# Lecture Notes: Building a Nanobody Interface on a DinB Family Protein

The target is a DinB family protein from unclassified Shewanella, and the sequence shown may be only one domain of it. Proteins of this family typically fold as a bundle of helices. The binder is a nanobody, a single antibody domain that reaches its target mainly through three loops, CDR1, CDR2 and CDR3. Both chains are numbered sequentially from the first residue shown.

Target sequence: MLTHYISTIDQGVAFLARLKEHEYCQLADGIPSSIGSHTRHILDHFISLQTSLDTGVVDYEVRQRGALLETSLTEALSQFAEVRRWILGLNAMTITKIVRVNADIGIHESHIIQVDSTLSRELMFACSHAIHHYSTLKTIYQLMGGVTSAEFGLAPSTASFNRNQCAH

Starting binder sequence: QVQLVESGGGLVQAGGSLRLSCAASGSITKPIEMGWYRQAPGKQREVVATSYSETDLDYADSVKGRFTISRDNDKNTVDLQMNNLKPEDTADYYCRAVGYDRNSVLEFYWGQGTQVTVSS

Backbone model:
């Protein structure tokens, strides 16, 4: 189980590892957000899970709008490696821990709710959320003239479907 | 201690072929990617081809259909077969690997480079 989440982290690392420093903050034509902005959003979710082990609360509304994760490619890579080490250290007792999740569900105005969940369920969500952002990162980078792995940003079920469609 | 050792560069006539090889020595945990970069005189280093796995491969548009990257995870090697070489392929070619050390710290490894010269 955790091996697959590690693979999700490593996709993000492999993508970031190809970037030139200036590309991390660069805006592509027609897209108002940088690779750095999406990367910080991914990392904020994983950091909220790490924090929940102390607080019992996963708060997706806590934002580390620090310039550093959003503007420093080196810091982002370091933080991904930290998240990866943290996931490798998880055990069955830890991942079944009950947590409360704070999230804004309002489309037109802010509406914060609290729901019960498990760390395991939120880890699955954080990885799915990361893959969704990888799809956007792929688009941004391609508009800048970059190339990416064909499977980067694909949902696991979509990647499995595509592999099964190939003739042998 | 991890080292990347490149071989196979040289002088070749346009239309010819070369095979570059890169072997990772030392205690590298299975790299999350291996690839080839090149740098022509007066230009920035650019990606040529990347292997994310033995089957997940990526190529720069300028080399698609002419170059083939292959990776052997058992030997920790990555090769670049270069066919139908053109004078614009003249560059220093560098192997790169990205992986984690024994302390799970992300590391970037570069080879020393091998020169490819394509004469007209």
């Amino acid at each position: 189980m955790l091996t697959h989440y590690i693979s999700t982290i490593d996709q993000g690392v492999a993508f970031l590892a190809r970037l030139k420093e200036h590309e991390y903050c660069q805006l592509a034509d027609g897209i108002p957000s940088s690779i750095g902005s999406h990367t910080r959003h991914i990392l904020d979710h994983f950091i909220s899970l790490q924090t929940s082990l102390d607080t019992g609360v996963v708060d997706y509304e806590v934002r580390q709008r620090g310039a550093l994760l959003e503007t420093s490619l080196t810091e982002a890579l370091s933080q991904f490696a930290e998240v990866r080490r943290w996931i490798l250290g998880l055990n069955a007792m830890t991942i079944t821990k009950i947590v409360r999740v704070n999230a804004d569900i309002g489309i037109h105005e802010s509406h914060i709710i609290q729901v019960d969940s498990t760390l395991s369920r939120e880890l699955m969500f954080a990885c799915s959320h990361a893959i969704h952002h990888y799809s956007t990162l792929k688009t941004i980078y391609q508009l800048m003239g970059g190339v990416t792995s064909a499977e980067f940003g694909l949902a696991p079920s979509t990647a499995s479907f595509n592999r099964n469609q190939c003739a042998h | 201690q991890v080292q990347l050792v490149e071989s196979g560069g040289g002088l070749v006539q346009a239309g010819g072929s070369l095979r570059l090889s890169c072997a990772a020595s030392g205690s590298i945990t299975k790299p999350i990617e291996m690839g080839w970069y090149r740098q022509a005189p007066g230009k920035q280093r650019e990606v040529v081809a990347t292997s994310y796995s033995e089957t997940d491969l990526d190529y720069a548009d300028s080399v698609k259909g002419r170059f083939t990257i292959s990776r052997d995870n058992d030997k920790n090697t990555v090769d670049l077969q270069m066919n139908n070489l053109k004078p614009e392929d003249t560059a220093d070619y560098y192997c790169r690997a990205v992986g984690y050390d024994r302390n799970s710290v992300l590391e970037f490894y570069w080879g020393q480079g091998t020169q490819v010269t394509v004469s007209s």

Every structure and every outcome in these notes is computed, not measured, and no binding has been tested at the bench.

The site lies mostly on the target's helices. One stretch runs from Ser7 to Arg18, and another includes Leu77, Ala81, Arg84, Arg85 and Leu88. A loop from Val147 to Glu151 forms one edge. The surface is mixed: Val13, Ala14, Ala17 and Leu77 offer nonpolar ground, Arg18, Arg84 and Arg85 are positive, and Asp10 and Glu151 are negative.

In the starting design, CDR1 places Ile32 on the target's Asp10, Val13 and Ala14. In CDR2, Tyr52 packs against Ala14 and Ser149 and hydrogen-bonds to Arg18, Asp56 hydrogen-bonds to Ser149, and Asp58 forms a salt bridge with Arg18. In CDR3, the Arg96 side chain hydrogen-bonds to the backbone of Ala17, Tyr100 hydrogen-bonds to Asp10, and Val98, Leu106 and Phe108 cover nonpolar ground.

Each mutant below starts from the working design, the best one so far. Try to guess each outcome from its heading.

## 1. Thr50Ala + Ser104Leu

This mutant pairs a CDR2 swap with a CDR3 swap, and it is expected to enhance affinity. Residue 50 has only marginal contact with the target's Arg18 before and after. At 104, the binder's backbone keeps its hydrogen bond to Arg85, while the new leucine adds packing on Leu88. A nonpolar side chain meeting a nonpolar neighbour plausibly helps, though the two swaps are not separated. Glu33 of the binder also gains a salt bridge with Arg18. Both swaps enter the working design.

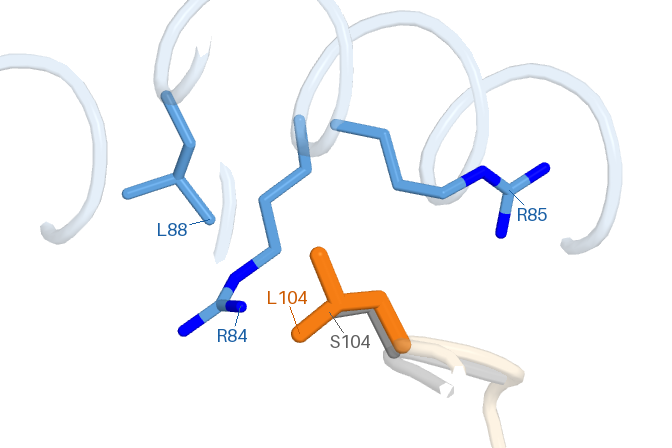
Ser104Leu on the binder, with the old side chain gray, the new one orange, and the target's Arg84, Arg85 and Leu88 blue. The close-ups each come from a single predicted structure, whose polar contacts are dashed; a bond that most other predictions lack is treated as absent in the text.

## 2. Tyr52Leu + Arg96Gly

With one swap in CDR2 and one in CDR3, computed binding goes down sharply. The model no longer settles on a reliable placement, so the new contacts cannot be read. What is at stake is clear from the working design: Tyr52 packs on the target's Ala14 and Ser149 and hydrogen-bonds to Arg18, and the Arg96 side chain hydrogen-bonds to the backbone of Ala17. Leucine and glycine have no polar side-chain group to replace those bonds, which may contribute to the loss. Neither swap can be blamed alone, and neither is kept.

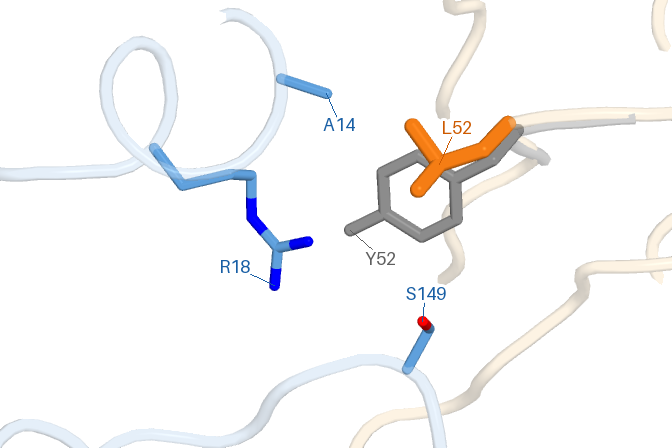
Tyr52Leu, with the mutant laid onto the earlier design's pose, near the target's Ala14, Arg18 and Ser149.

## 3. Arg102Leu

This single CDR3 swap leaves predicted affinity essentially unchanged. Neither the arginine nor the leucine makes a lasting contact with the target, so the flat result is no surprise. The binder's Asp56 does pick up packing on Glu151, without a visible benefit. The working design keeps Arg102.

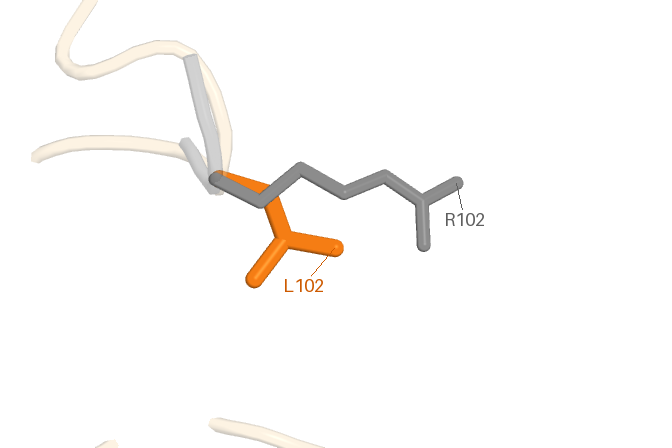
Arg102Leu on the binder, with no target residue close enough to be drawn.

## 4. Ala50Leu

Enlarging this CDR2 residue is expected to reduce affinity. The leucine does pack on the target's Arg18, which alanine only grazes, and Asp56 gains packing on Glu151. Meanwhile Leu104, over in CDR3, loses its packing on Leu88. The bulk of leucine may disturb the fit, but the contacts give no clear proof. The lesson is that more local contact does not guarantee a better interface. Ala50 stays.

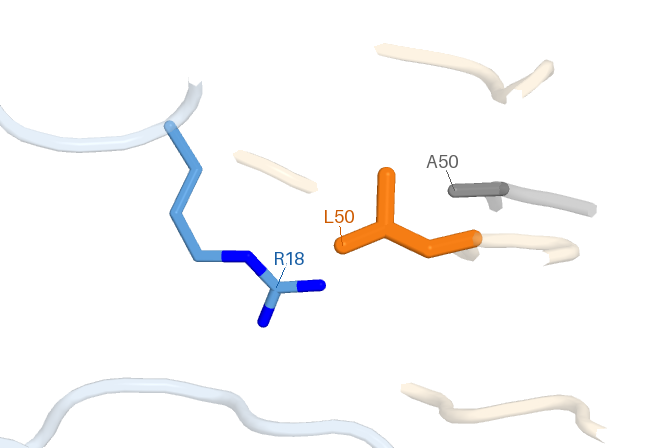
Ala50Leu on the binder beside the target's Arg18.

## 5. Glu33His + Asp56Glu + Tyr59Ser + Leu104Met

Changing four positions at once makes this mutant far less likely to bind, by the model. Again no dependable placement emerges, so there are no new contacts to interpret. Before the change, Glu33 holds a salt bridge with the target's Arg18, Asp56 sits near the like-charged Glu151, Tyr59 lies at the fringe of Val147, and Leu104 packs on Arg85 and Leu88. Replacing Glu33 with histidine removes a reliable negative charge facing Arg18, a possible factor among four. The group is dropped, with no verdict on its members.

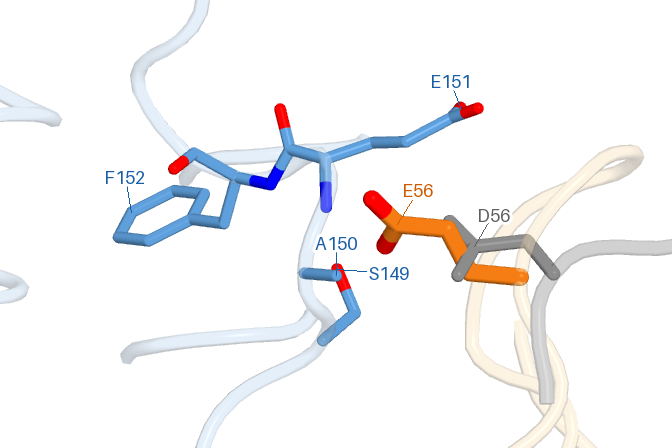
Asp56Glu, with the mutant laid onto the earlier design's pose, near the target's Ser149, Ala150, Glu151 and Phe152.

## 6. Asp58Ala

Here a CDR2 residue gives up its charge, and the modelled interface improves. Asp58 starts with a salt bridge to the target's Arg18; Ala58 instead packs on Thr148 and Ser149. Nearby, Glu33 now packs on Arg18, Val47 on Val147, and the Asp56 side chain hydrogen-bonds to the backbone of Glu151. A small, uncharged residue may let this edge sit closer, while Glu33 still supplies a negative partner for Arg18. Because the swap is made alone, the gain belongs to it. Ala58 joins the working design.

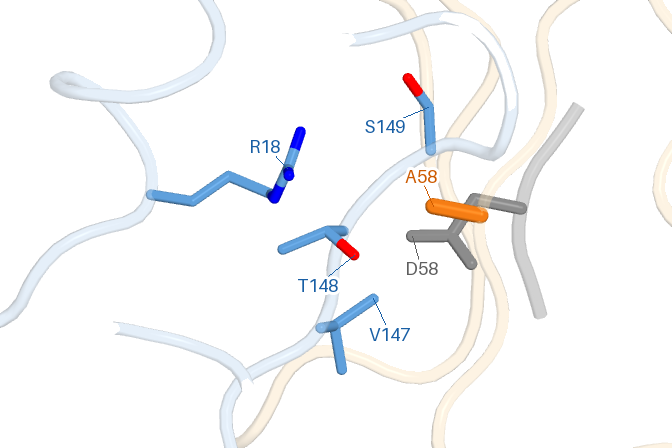
Asp58Ala on the binder, near the target's Arg18, Val147, Thr148 and Ser149.

## 7. Asp56Asn + Leu104Pro

This mutant combines a mild CDR2 swap with a proline in CDR3, and its predicted affinity falls steeply. Asn56 keeps the hydrogen bonds to the target's Ser149 and to the backbone of Glu151. Pro104 still packs on Arg85, but the binder's backbone hydrogen bond to Arg85 is gone. Proline's ring constrains the backbone, which may explain that loss. Tyr100 also loses its hydrogen bond to Asp10, though it gains packing on Ala81. Both swaps are set aside.

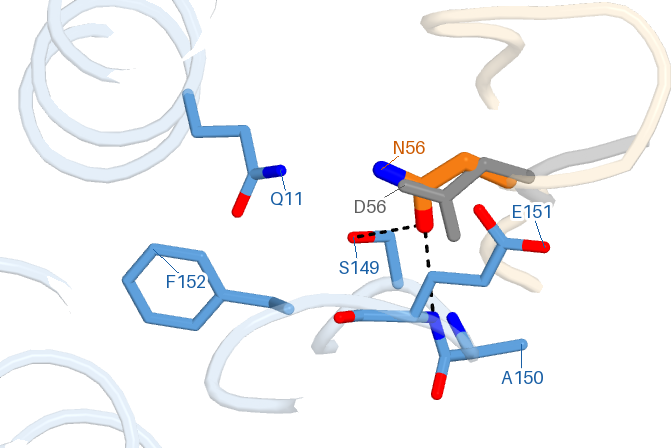
Asp56Asn on the binder, near the target's Gln11, Ser149, Ala150, Glu151 and Phe152.

## 8. Asp56Asn + Phe108Leu

The asparagine returns, now with a smaller nonpolar residue in CDR3, and the model sees no real difference in binding. Asn56 again keeps both hydrogen bonds while shedding the negative charge near the target's Glu151. Leu108 only grazes Ala17, where Phe108 packs on it, and Glu33 gains contact with Ala14. Asparagine resembles aspartate in size and polarity, which fits this tolerance. The result also makes Pro104 the likelier culprit in the previous mutant. The working design is unchanged.

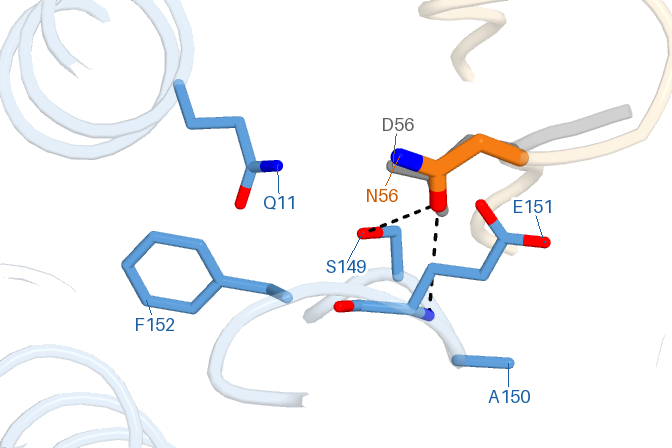
Asp56Asn on the binder in this second pairing, near the target's Gln11, Ser149, Ala150, Glu151 and Phe152.

## 9. Glu33Asp + Val105Arg

A shorter acid in CDR1 and a new positive charge in CDR3 together send computed binding up. Asp33 retains the salt bridge with the target's Arg18, as its preserved negative charge would suggest. Arg105 comes only marginally near Arg85. Some changes look unfavourable: the binder's Arg96 now lies close to the like-charged Arg18, and a backbone-to-backbone hydrogen bond between Leu57 and Ala150 disappears. The contacts therefore do not explain the gain, and the two swaps cannot be ranked. Both are carried forward.

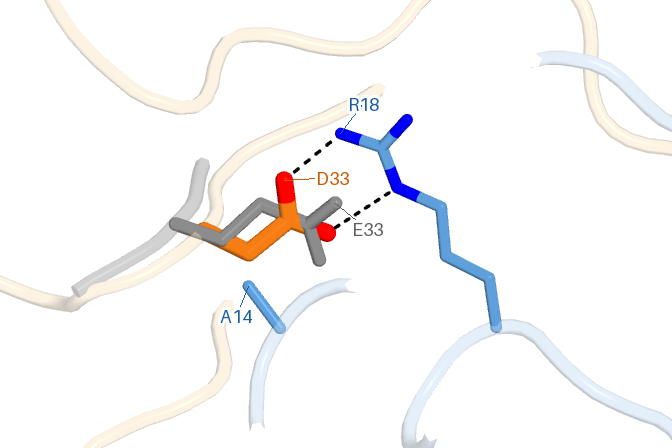
Glu33Asp on the binder, near the target's Ala14 and Arg18.

## 10. Asp33Leu + Ala58Gly + Tyr100Trp + Asn103Phe

These four swaps span all the interface loops but leave the modelled interface worse. Leu33 packs on the target's Arg18 but cannot form the salt bridge that Asp33 provides, a plausible cost. Gly58 only skims Val147 and Thr148, where Ala58 packs on Thr148 and Ser149. Trp100 keeps the hydrogen bond to Asp10 and reaches Val13 and Ala81, while Phe103 finds no lasting partner. Leu104 regains Leu88. The blame cannot be divided among the four, and none is adopted.

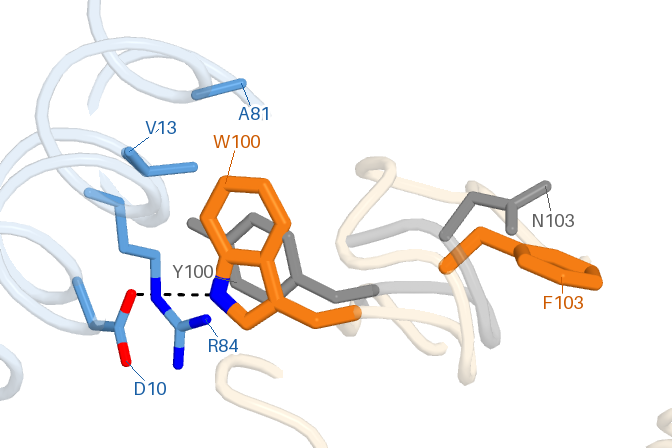
Tyr100Trp and Asn103Phe on the binder, near the target's Asp10, Val13, Ala81 and Arg84.

## 11. Asp56Asn + Ala58Tyr

With a large aromatic residue at 58 beside the familiar asparagine, this mutant is less likely to bind, by the model. Tyr58 packs on the target's Arg18 and Val147, displacing the earlier contacts with Thr148 and Ser149. Asn56 keeps Ser149 but loses the backbone of Glu151. Tyr52 moves its packing from Arg18 and Ser149 towards Asp10 and Gln11, and Val47 loses Val147. Tyrosine's bulk may force this rearrangement, although the pair is not separated. Asp56 and Ala58 remain.

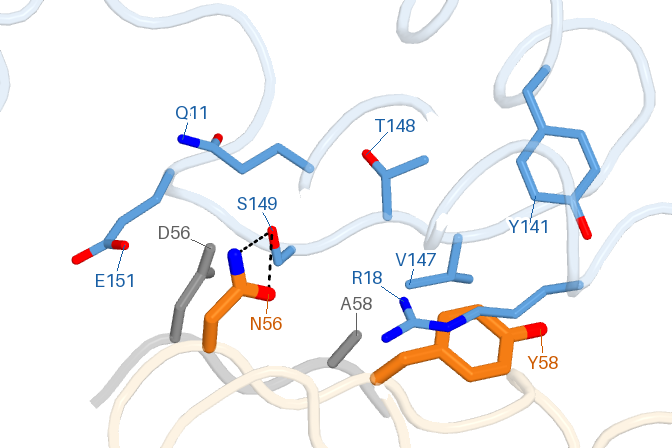
Asp56Asn and Ala58Tyr on the binder, near the target's Gln11, Arg18, Tyr141, Val147, Thr148, Ser149 and Glu151.

## 12. Asp56Arg

Reversing the charge at this one CDR2 position is expected to reduce affinity severely. The binder takes up a different pose, in which Arg56 packs on the target's Leu2 and its side chain hydrogen-bonds to the backbones of Leu88 and Leu90. The bonds of Asp56 to Ser149 and the Glu151 backbone are lost. Arginine is much longer and carries the opposite charge, so it probably cannot fill aspartate's place. New hydrogen bonds do not rescue the prediction, and Asp56 stays.

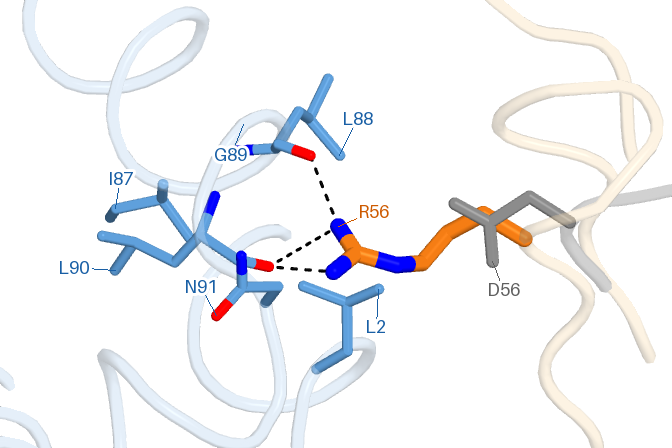
Asp56Arg, with the old binder laid onto the new pose, near the target's Leu2, Ile87, Leu88, Gly89, Leu90 and Asn91.

## 13. Ile32Val + Tyr52Phe + Thr55Arg + Arg102Leu

This set touches every CDR, and the modelled interface improves. Val32 holds the same ground as isoleucine: the target's Asp10, Val13 and Ala14. Phe52 gives up the hydrogen bond to Arg18 and packs on Asp10, Gln11 and Ala14. Its retained aromatic ring may make up for the lost bond. Residues 55 and 102 have no lasting contact before or after. Elsewhere, Arg96 packs on Ala17 and is no longer crowded by Arg18, and Phe108 gains Leu77. The credit belongs to the set, and all four swaps are kept.

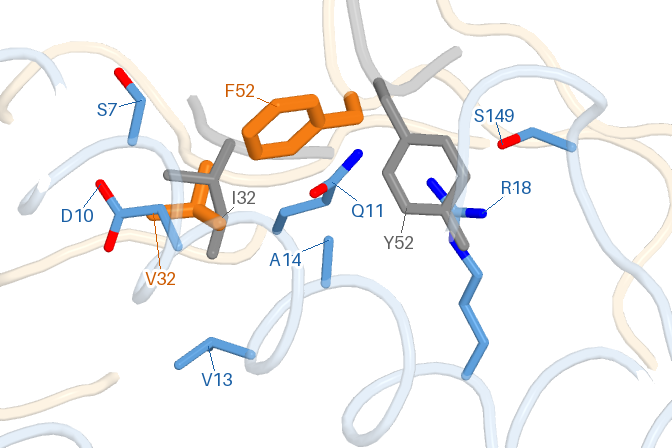
Tyr52Phe and Ile32Val on the binder, near the target's Ser7, Asp10, Gln11, Val13, Ala14, Arg18 and Ser149.

## 14. Pro31Ile + Ala50Thr

One CDR1 swap and one CDR2 swap leave predicted affinity level. Ile31 touches nothing lasting, just like Pro31, and Thr50 packs on the target's Arg18 as Ala50 does. Asp33 gains packing on Arg18, while Val32 loses Val13 and Ala14, and Arg96 loses its packing on Ala17. Threonine is still fairly small, which may be why position 50 accepts it. Neither swap is taken up.

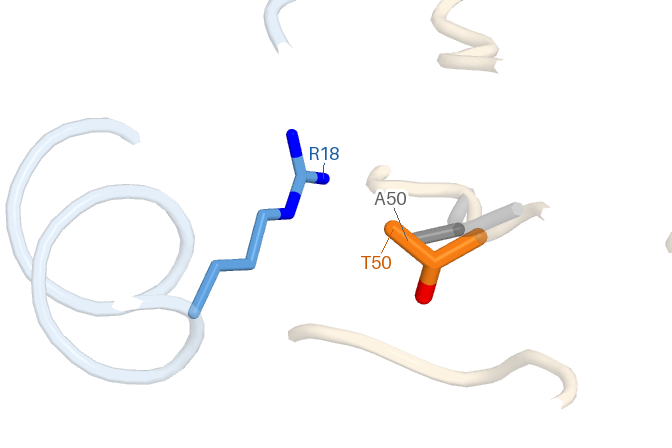
Ala50Thr on the binder beside the target's Arg18.

## 15. Tyr59Trp

Trading one aromatic residue for a larger one in CDR2 brings no appreciable change in computed binding. Both side chains stay at the margin of the target's Val147 and Thr148. With so little contact at stake, the extra size has little to act on. Tyr59 remains.

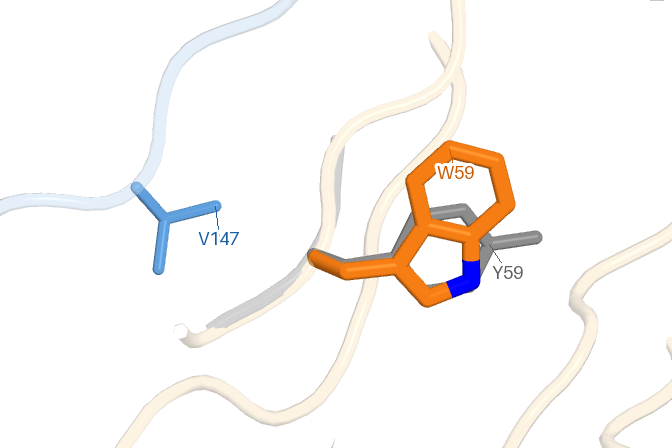
Tyr59Trp on the binder beside the target's Val147.

## The Final Design

The overall best is the working design from mutant 13. It combines Ile32Val, Glu33Asp, Thr50Ala, Tyr52Phe, Thr55Arg, Asp58Ala, Arg102Leu, Ser104Leu and Val105Arg, and is predicted to bind far better than the starting design.

Final binder sequence: QVQLVESGGGLVQAGGSLRLSCAASGSITKPVDMGWYRQAPGKQREVVAASFSERDLAYADSVKGRFTISRDNDKNTVDLQMNNLKPEDTADYYCRAVGYDLNLRLEFYWGQGTQVTVSS

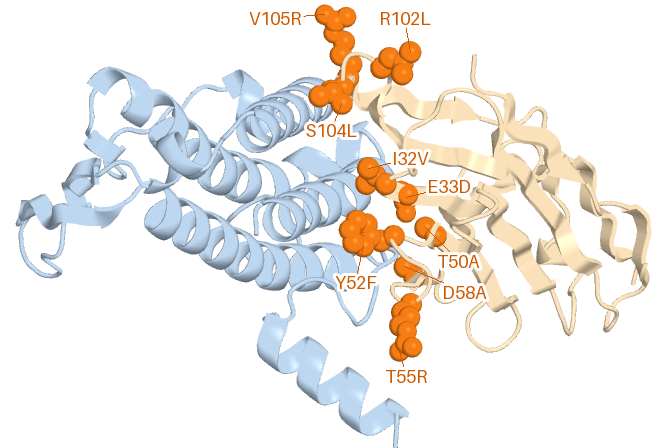
The whole final complex, with the target pale blue, the binder pale orange, and the side chains that differ from the start shown as orange spheres.

## What This Target Wants from a Binder

The predictions favor a negative side chain at 33, facing the target's Arg18. Both glutamate and aspartate serve; histidine and leucine appear only in losing groups. At 32, a branched nonpolar residue covers Val13 and Ala14.

In CDR2, position 50 suits a small residue: threonine is tolerated in place of alanine, while leucine alone does harm. An aromatic at 52 looks sensible, with phenylalanine in a winning set and leucine in a losing pair. Position 56 wants a short polar side chain that can bond to Ser149. Aspartate and asparagine both manage this, whereas arginine is strongly disfavored. At 58, alanine clearly beats aspartate; glycine and tyrosine occur only in losing combinations.

In CDR3, Arg96 bonds to the backbone of Ala17, and Tyr100 bonds to Asp10. Leu104 combines nonpolar packing with a backbone bond to Arg85, and proline there is a probable hazard. Val98, Leu106 and Phe108 cover Ala17, Val13 and Leu77 between them; 98 and 106 are never varied, and 108 seems to accept leucine.

Positions 59 and 102 tolerate the single swaps tried, so they offer little leverage. The arginines at 55 and 105 arrive within winning groups, and their own value remains unresolved. Above all, the predictions favor preserving the whole arrangement over adding bulk or isolated contacts.